# Tuning a minibinder against dihydroneopterin aldolase

The target is dihydroneopterin aldolase, an enzyme of folate biosynthesis, from Hyphomicrobiaceae. Its site combines an N-terminal helix and strand, a hydrophobic patch bordered by arginines, and part of the C-terminal tail.

Target sequence: MATTYSLQNILAHDASDARQRPYDRVLVRDLVLPAHIGIWSEEKGIEQRVRFTVELSVLPGAHRPGDLSSVVSYDFIIDGIREAVAAGHVLLTETLAERVAEHCLSHRRAMEVRVVVEKLDRVPGASLGCEIIRFRPHQP

Starting 84-residue minibinder: MSDGFKPRTFIVRSKKRPNEYLLVEIMKFEPDEPFTVLISRVSADGKIRKILSVWEADTLEQALRVLEKAAEAYEADEVVEVPN

Folding the sequences together gives this model.
Amino acid sequence: MATTYSLQNILAHDASDARQRPYDRVLVRDLVLPAHIGIWSEEKGIEQRVRFTVELSVLPGAHRPGDLSSVVSYDFIIDGIREAVAAGHVLLTETLAERVAEHCLSHRRAMEVRVVVEKLDRVPGASLGCEIIRFRPHQP
Amino acid sequence: MSDGFKPRTFIVRSKKRPNEYLLVEIMKFEPDEPFTVLISRVSADGKIRKILSVWEADTLEQALRVLEKAAEAYEADEVVEVPN
Repeated sequence: MATTYSLQNILAHDASDARQRPYDRVLVRDLVLPAHIGIWSEEKGIEQRVRFTVELSVLPGAHRPGDLSSVVSYDFIIDGIREAVAAGHVLLTETLAERVAEHCLSHRRAMEVRVVVEKLDRVPGASLGCEIIRFRPHQP
Repeated sequence: MSDGFKPRTFIVRSKKRPNEYLLVEIMKFEPDEPFTVLISRVSADGKIRKILSVWEADTLEQALRVLEKAAEAYEADEVVEVPN
């Protein structure tokens, strides 16, 4: 018998005690830092404003908000951003985004991360950059 | 930090859906937390992943029943445990 199913309702007729849970996102939005970035010679040796947005989807904890043992700290994300910037001159916004994503996904509760990196000073009136989406690693 | 439970990961495949598989991960983060089951759909080449649902279970047996029911609903032909 062919059965159409929705995975959100996969256990609708199940006598199991398992409970479906929503999951949350930890946000750092619009963090602006000076960074050394760009491919052009006139960009070497100067700092440009770079804006970071990180949305990290995390597996839920059993404890109250603010309990550090079960919650991914905003500081964890911010530290990853500062480390990516401090690692020296990068050529592309994607390089910073990948570094931040890798850091965020190293957390055992991390599911998925969205990272946006934007240069603010290159073109007046415009923000230029990239957005990446990356997932917790899985070994083959 | 794991409290003696090593995370377990399963790939669920169905011949009816040859271009994808389910990835089911069972975890227990702390001794006073329930088991967490994360179910994702992954393209056959492993490049595209979508998180489908998160489950809690009080025992490993209940967590494995989540896997079993997911496999049943997916019409699985194969369920394989893989290293984390």

All structures and outcomes are computed rather than measured, with each effect judged by comparing how predicted interfaces score. Every variant is made from the best design so far, called the parent.

## The pairing strand and the nearby loop

How does E56W, in the binder's fourth strand, compare with the starting design?

It scores above this parent and is carried forward. Glu56 forms salt bridges with target Arg19 and Arg21. Trp56 gives these up but keeps the backbone hydrogen bond to Arg19 and the packing against Arg21, and it reaches target Pro60, Gly61 and Ala62. Covering that loop with a broad ring appears to be worth more than the charge pairs, although the binder's pose also shifts.

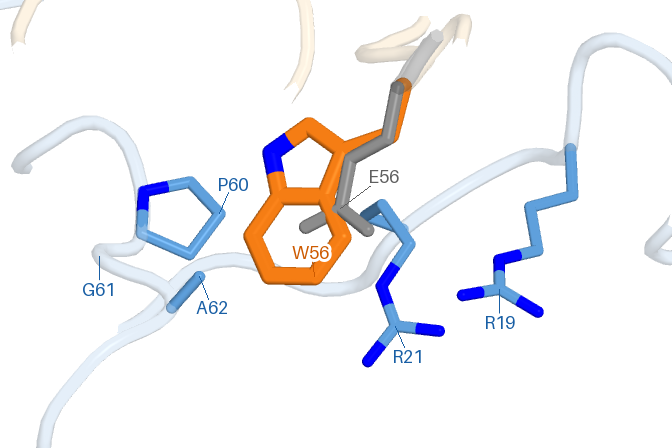
E56W is shown with the old side chain in gray, the new one in orange, and target Arg19, Arg21, Pro60, Gly61 and Ala62 in blue. Dashes in these pictures mark polar contacts in a single prediction; a bond that most other predictions lack is treated as absent in the text.

What happens when D32F, in a binder loop, is combined with R41E in the third strand?

The pair scores above the parent, and both mutations stay. Asp32 hydrogen-bonds to target His63, whereas Phe32 lies against target Ala62, Arg64 and Asp67. Binder Glu30 also gains contact with target Ser69. Position 41 has no steady partner before or after, so the aromatic ring is the likelier cause, but the two effects are not separated.

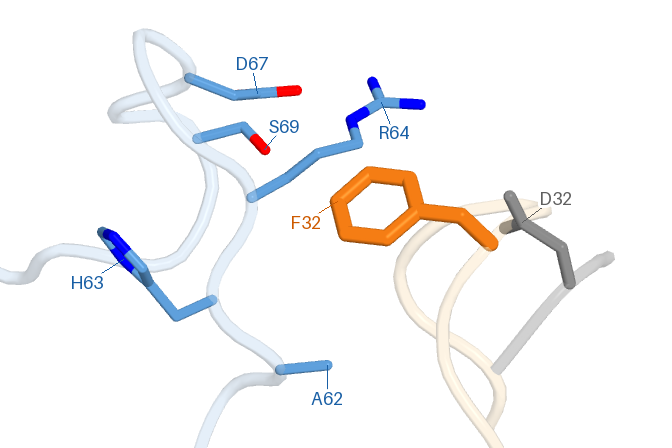
D32F is shown beside target Ala62, His63, Arg64, Asp67 and Ser69.

## The sheet and the target's arginines

Where does a variant with E25V in the second strand and E30D in the following loop land?

It scores far below the parent. Val25 cannot replace the salt bridge from Glu25 to target Arg136. The shorter Asp30 pairs with target Arg109 as well as Arg108, but leaves Ser69, and binder Met27 comes off target Leu59. The extra charge pair evidently does not cover these losses.

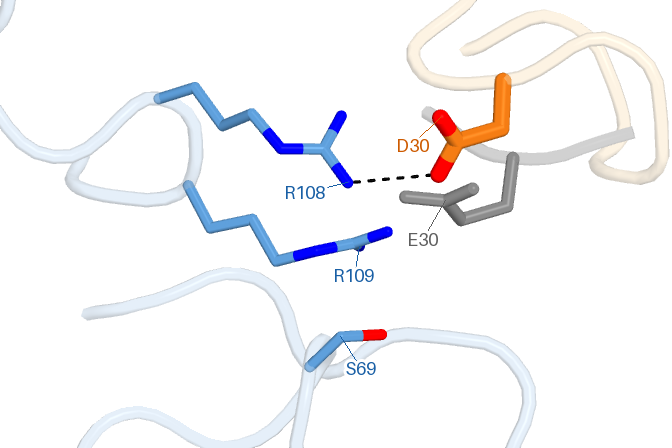
E30D appears with target Ser69, Arg108 and Arg109.

And if E25R is paired with R49L, in the fourth strand?

This variant scores below the parent. Arg25 puts a positive charge beside target Arg136, probably turning attraction into repulsion. Position 49 only grazes target Phe135 with either side chain, while binder Ile51 and Val54 lose contact with target Tyr23. Both replacements of Glu25 point to a need for the acid, though neither is tested alone.

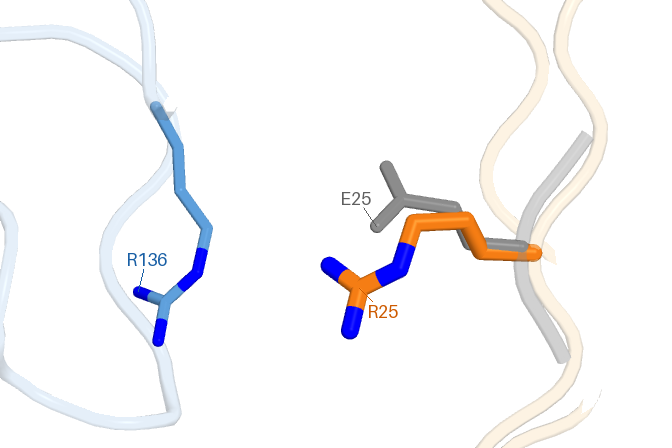
E25R is drawn next to target Arg136.

What does S40Q, in the third strand, do by itself?

It scores about level with the parent and is not kept. Ser40 has no steady contact, and the longer glutamine just brushes target Phe135. Binder Leu38 gains target Met111 while binder Val54 loses target Tyr23, among other shifts that seem to cancel out.

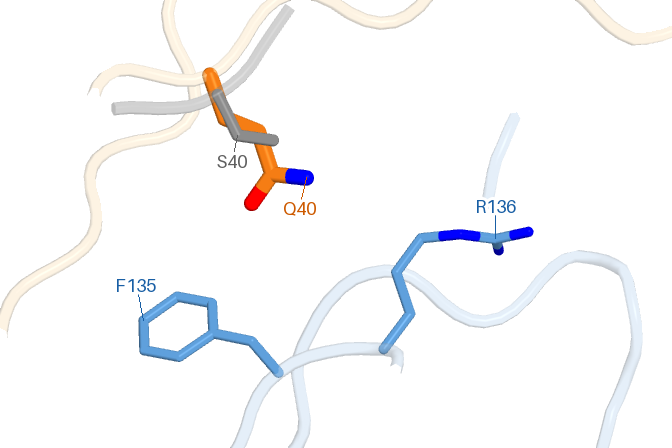
S40Q is shown near target Phe135 and Arg136.

## The helix, the loops and the hydrophobic patch

How does S40Q fare alongside Q62I, in the binder's helix?

The score is again about even with the parent's, and neither mutation is adopted. Ile62 keeps the glutamine's contact with target Asp17 and adds Ala18, while the other shifts match those of S40Q alone. That added nonpolar contact therefore seems to contribute little.

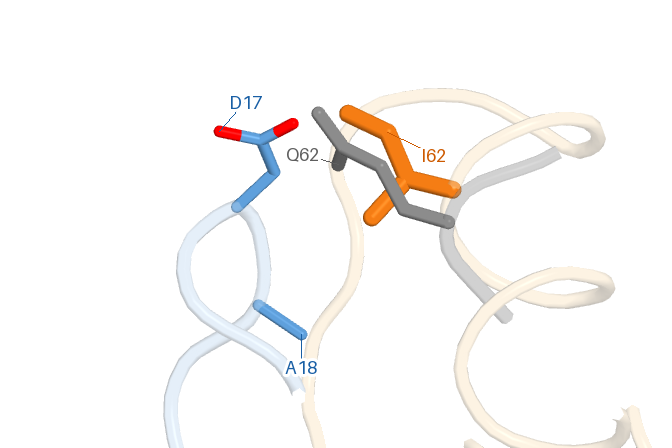
Q62I appears beside target Asp17 and Ala18.

What about Q62Y together with N84T, at the binder's C terminus?

Together they score below the parent. Tyr62 rests on target Asp17 as glutamine does, so its bulk finds no new partner, and Thr84 loses a faint touch on target Gln139. Binder Ile51 and Val54 both leave target Tyr23, which may matter more than either local change.

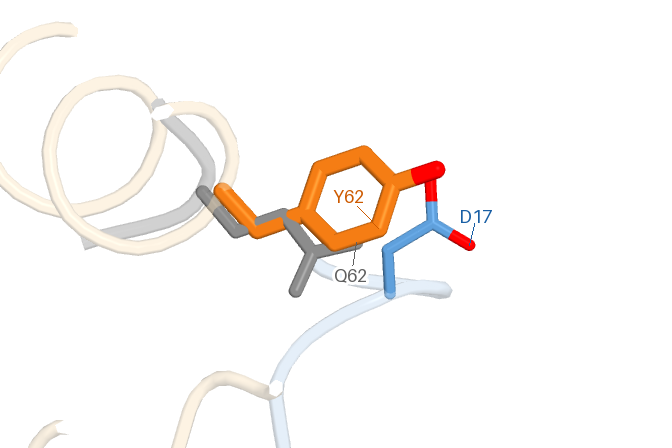
Q62Y is drawn with target Asp17.

How do the loop mutations F29M and D58E affect the design?

They put its score below the parent's. Met29 retains the phenylalanine's contacts with target Leu59, Arg108 and Arg109, though a flexible chain may fill the space less well than a ring. Glu58 loses the salt bridge that Asp58 makes with target Arg19, a reminder that charge pairs depend on geometry too. Either mutation could be responsible.

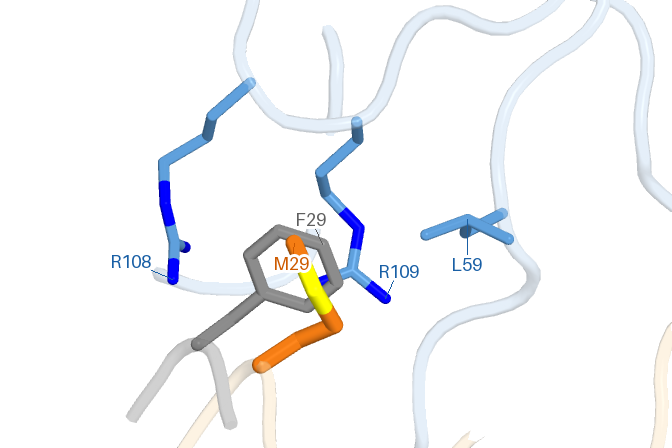
F29M is shown among target Leu59, Arg108 and Arg109.

What follows from the single loop mutation E33N?

The variant scores far below the parent. Glu33 forms a salt bridge with target Arg109, packs against target Ala62 and hydrogen-bonds to its backbone. The shorter, neutral Asn33 keeps only the hydrogen bond, and binder Phe32 also loses that alanine. Glutamate's reach and charge probably hold this loop against the target.

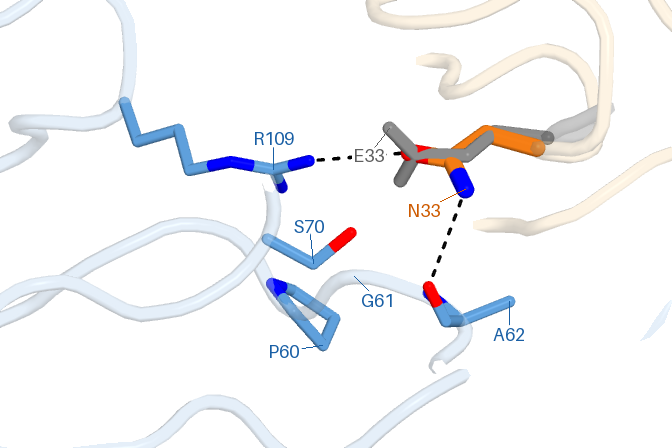
E33N appears with target Pro60, Gly61, Ala62, Ser70 and Arg109.

How does the binder respond to L38E in the third strand and R49Y in the fourth?

It scores far below the parent, and its placement is too uncertain for new contacts to be read. In the parent, Leu38 lies against target Leu59 and Arg136, while Arg49 hardly reaches target Phe135. Putting a charge into nonpolar packing is a plausible cause, but the tyrosine may share the blame.

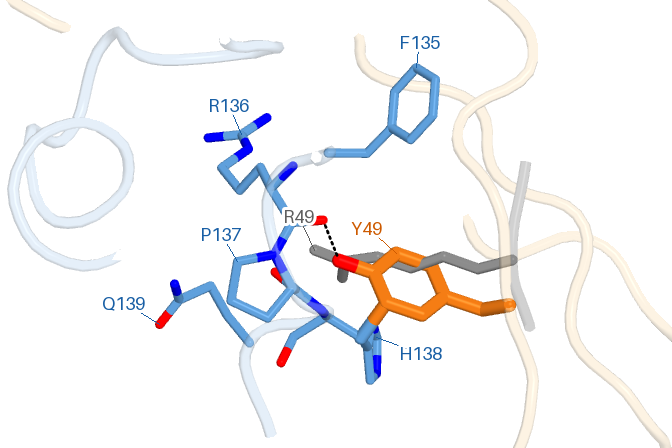
R49Y is drawn with target Phe135, Arg136, Pro137, His138 and Gln139.

What is the effect of R65H in the helix plus P83L near the C terminus?

The resulting score falls below the parent's. Position 65 has no steady target contact in either design, and Leu83 loses only the proline's marginal touch on target Gln139. The contacts do not explain this drop.

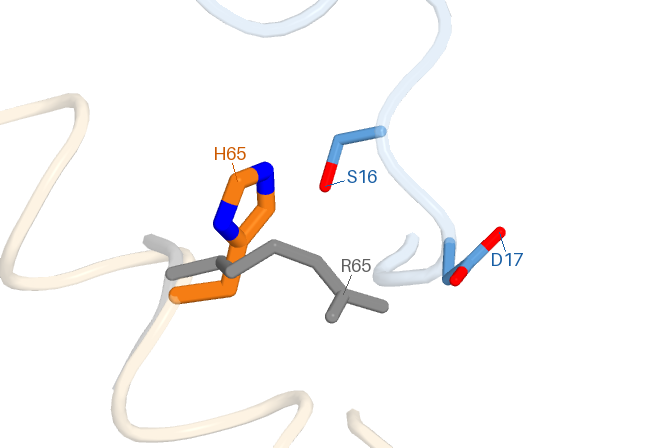
R65H is shown near target Ser16 and Asp17.

## The target's N-terminal segment and the adjoining surface

Where do two helix mutations, Q62A and K69Q, leave the design?

It scores above the parent, and both are carried forward. Lys69 lies against target Leu11 and Asp14, whereas Gln69 meets target Ala12 and hydrogen-bonds to the backbone of His13. Binder Ala62 still touches target Asp17, which gains a backbone hydrogen bond with binder Asp58. The smaller residue and the new amide may together let this target segment settle closer.

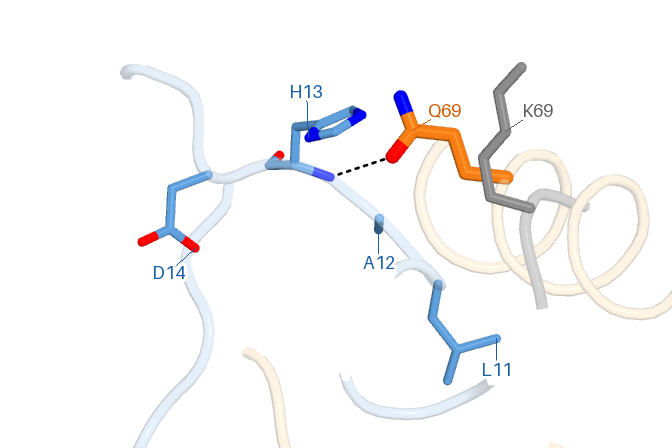
K69Q appears with target Leu11, Ala12, His13 and Asp14.

What happens with W55F and W56E, neighbors in the fourth strand?

This combination scores far below the parent. Phe55 keeps target Arg19 and Gln20 but trades Ala12 and His13 for Leu11. Glu56 recovers its salt bridges to target Arg19 and Arg21 while abandoning Pro60, Gly61 and Ala62. The earlier result for E56W suggests that reversing it explains part of the loss, leaving the share of W55F unknown.

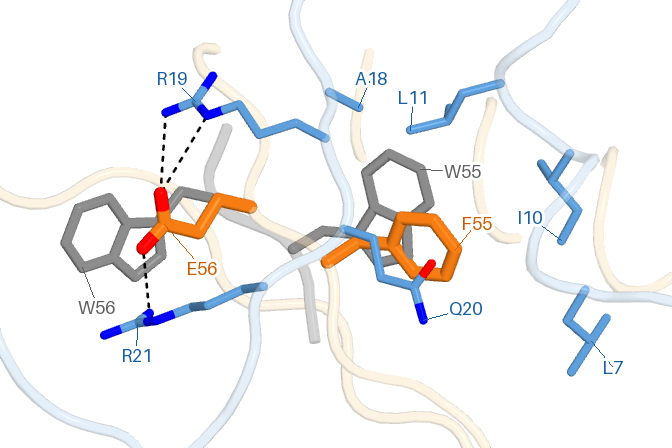
W55F and W56E are shown with target residues including Leu11, Ala18, Arg19, Gln20 and Arg21.

How does E20L in the second strand fare with I51L in the fourth?

Their score is far below the parent's. Position 20 makes no steady target contact either way. Ile51 touches target Tyr23 and Met111, but Leu51 keeps only Met111. Side-chain branching may be important here, although an effect of E20L on the binder itself cannot be excluded.

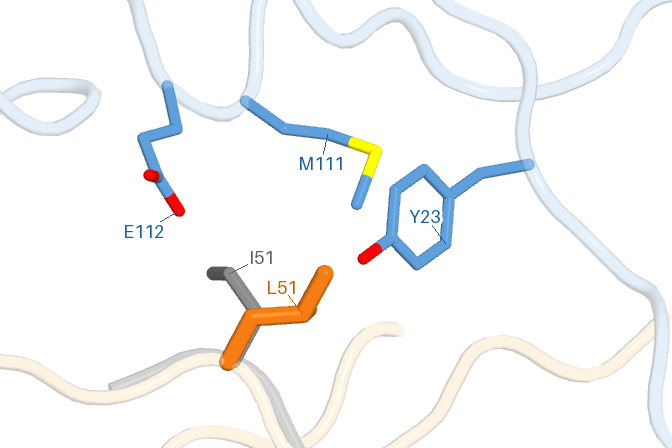
I51L is drawn beside target Tyr23, Met111 and Glu112.

What does S40Q do now that the parent has a different helix?

It scores roughly the same as the parent, so serine remains. Gln40 skims target Phe135 and Arg136, where Ser40 has no steady contact. Target Met111 exchanges binder Val54 for Leu38, apparently with no net benefit.

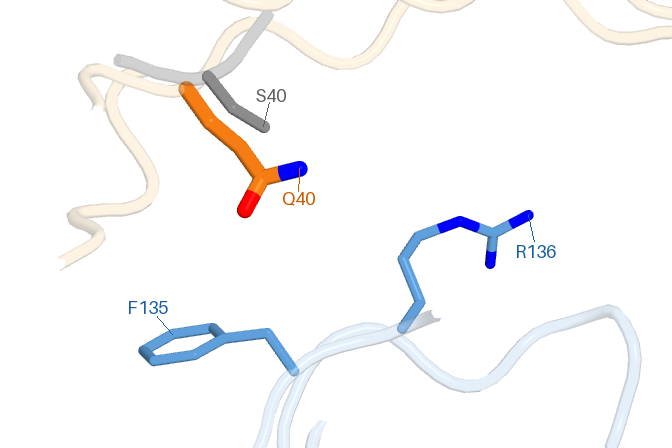
S40Q appears alongside target Phe135 and Arg136.

How does the loop mutation F29E compare?

It scores far below the parent. Glu29 gains a salt bridge with target Arg108 and still touches Leu59 and Arg109, but loses the ring's packing against Arg108 and the backbone hydrogen bond to it. Binder Thr36 and Leu38 also come off target Leu59. As F29M hints, this spot seems to prefer an aromatic surface, despite the surrounding positive charge.

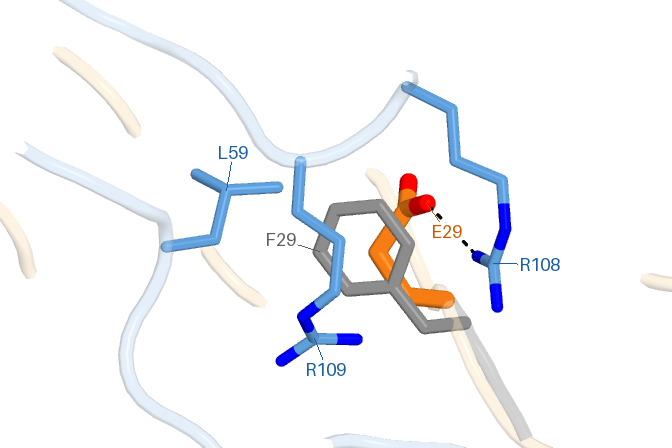
F29E is shown with target Leu59, Arg108 and Arg109.

What comes of A57K, at the end of the fourth strand?

The score drops far below the parent's. Ala57 scarcely meets target Asp17 and Ala18, while Lys57 packs against both and hydrogen-bonds to the Asp17 backbone. However, binder Ile51 and Val54 lose target Tyr23, and binder Ser53 loses target Gln20. The long side chain may win its local contacts by displacing the rest of the strand.

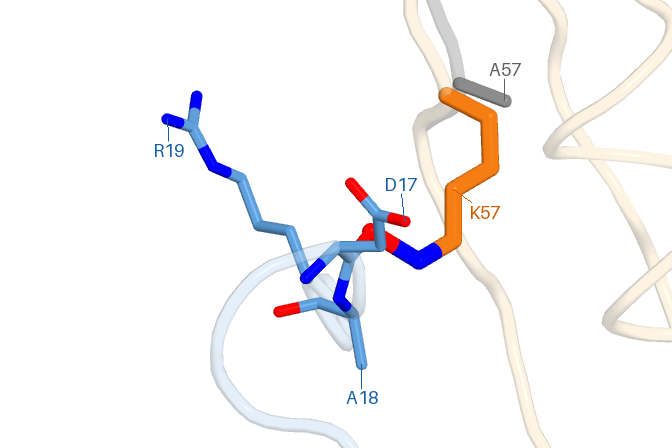
A57K is drawn with target Asp17, Ala18 and Arg19.

## The whole interface

The best design carries D32F, R41E, E56W, Q62A and K69Q. It scores far above the start, and its interface is predicted with confidence.

Final sequence: MSDGFKPRTFIVRSKKRPNEYLLVEIMKFEPFEPFTVLISEVSADGKIRKILSVWWADTLEAALRVLEQAAEAYEADEVVEVPN

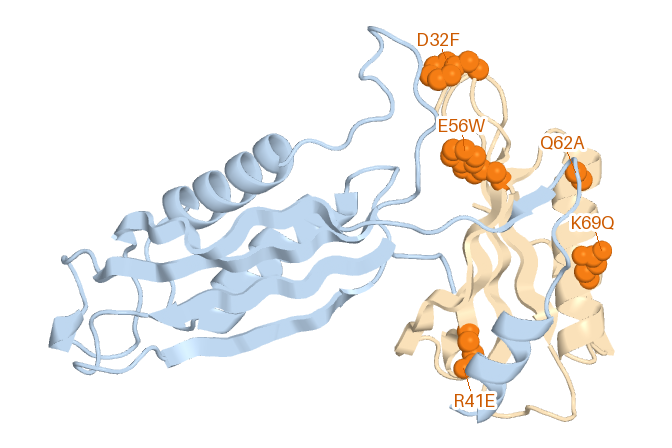
The final complex shows the target in pale blue, the binder in pale orange, and side chains that differ from the start as orange spheres.

The predictions favor a binder strand that pairs with the target's backbone, through binder Val54, Trp56 and the adjoining Asp58. Tryptophan at 56 is the one gain isolated by a single mutation. Around it, the preferred binder has a small residue at 57 and, on less direct evidence, isoleucine at 51 and tryptophan at 55. Alanine at 62 and glutamine at 69 are favored as a pair along the target's N-terminal segment.

Elsewhere, the predictions favor aromatic rings at binder positions 29 and 32, and a nonpolar residue at 38 against target Leu59. Binder Glu33 should reach target Arg109, and glutamates at 25 and 30 appear suited to target Arg136 and Arg108. The changes to avoid are charges in the hydrophobic packing, a positive residue facing target Arg136, and extra bulk that adds local contacts while drawing the strand away from target Tyr23.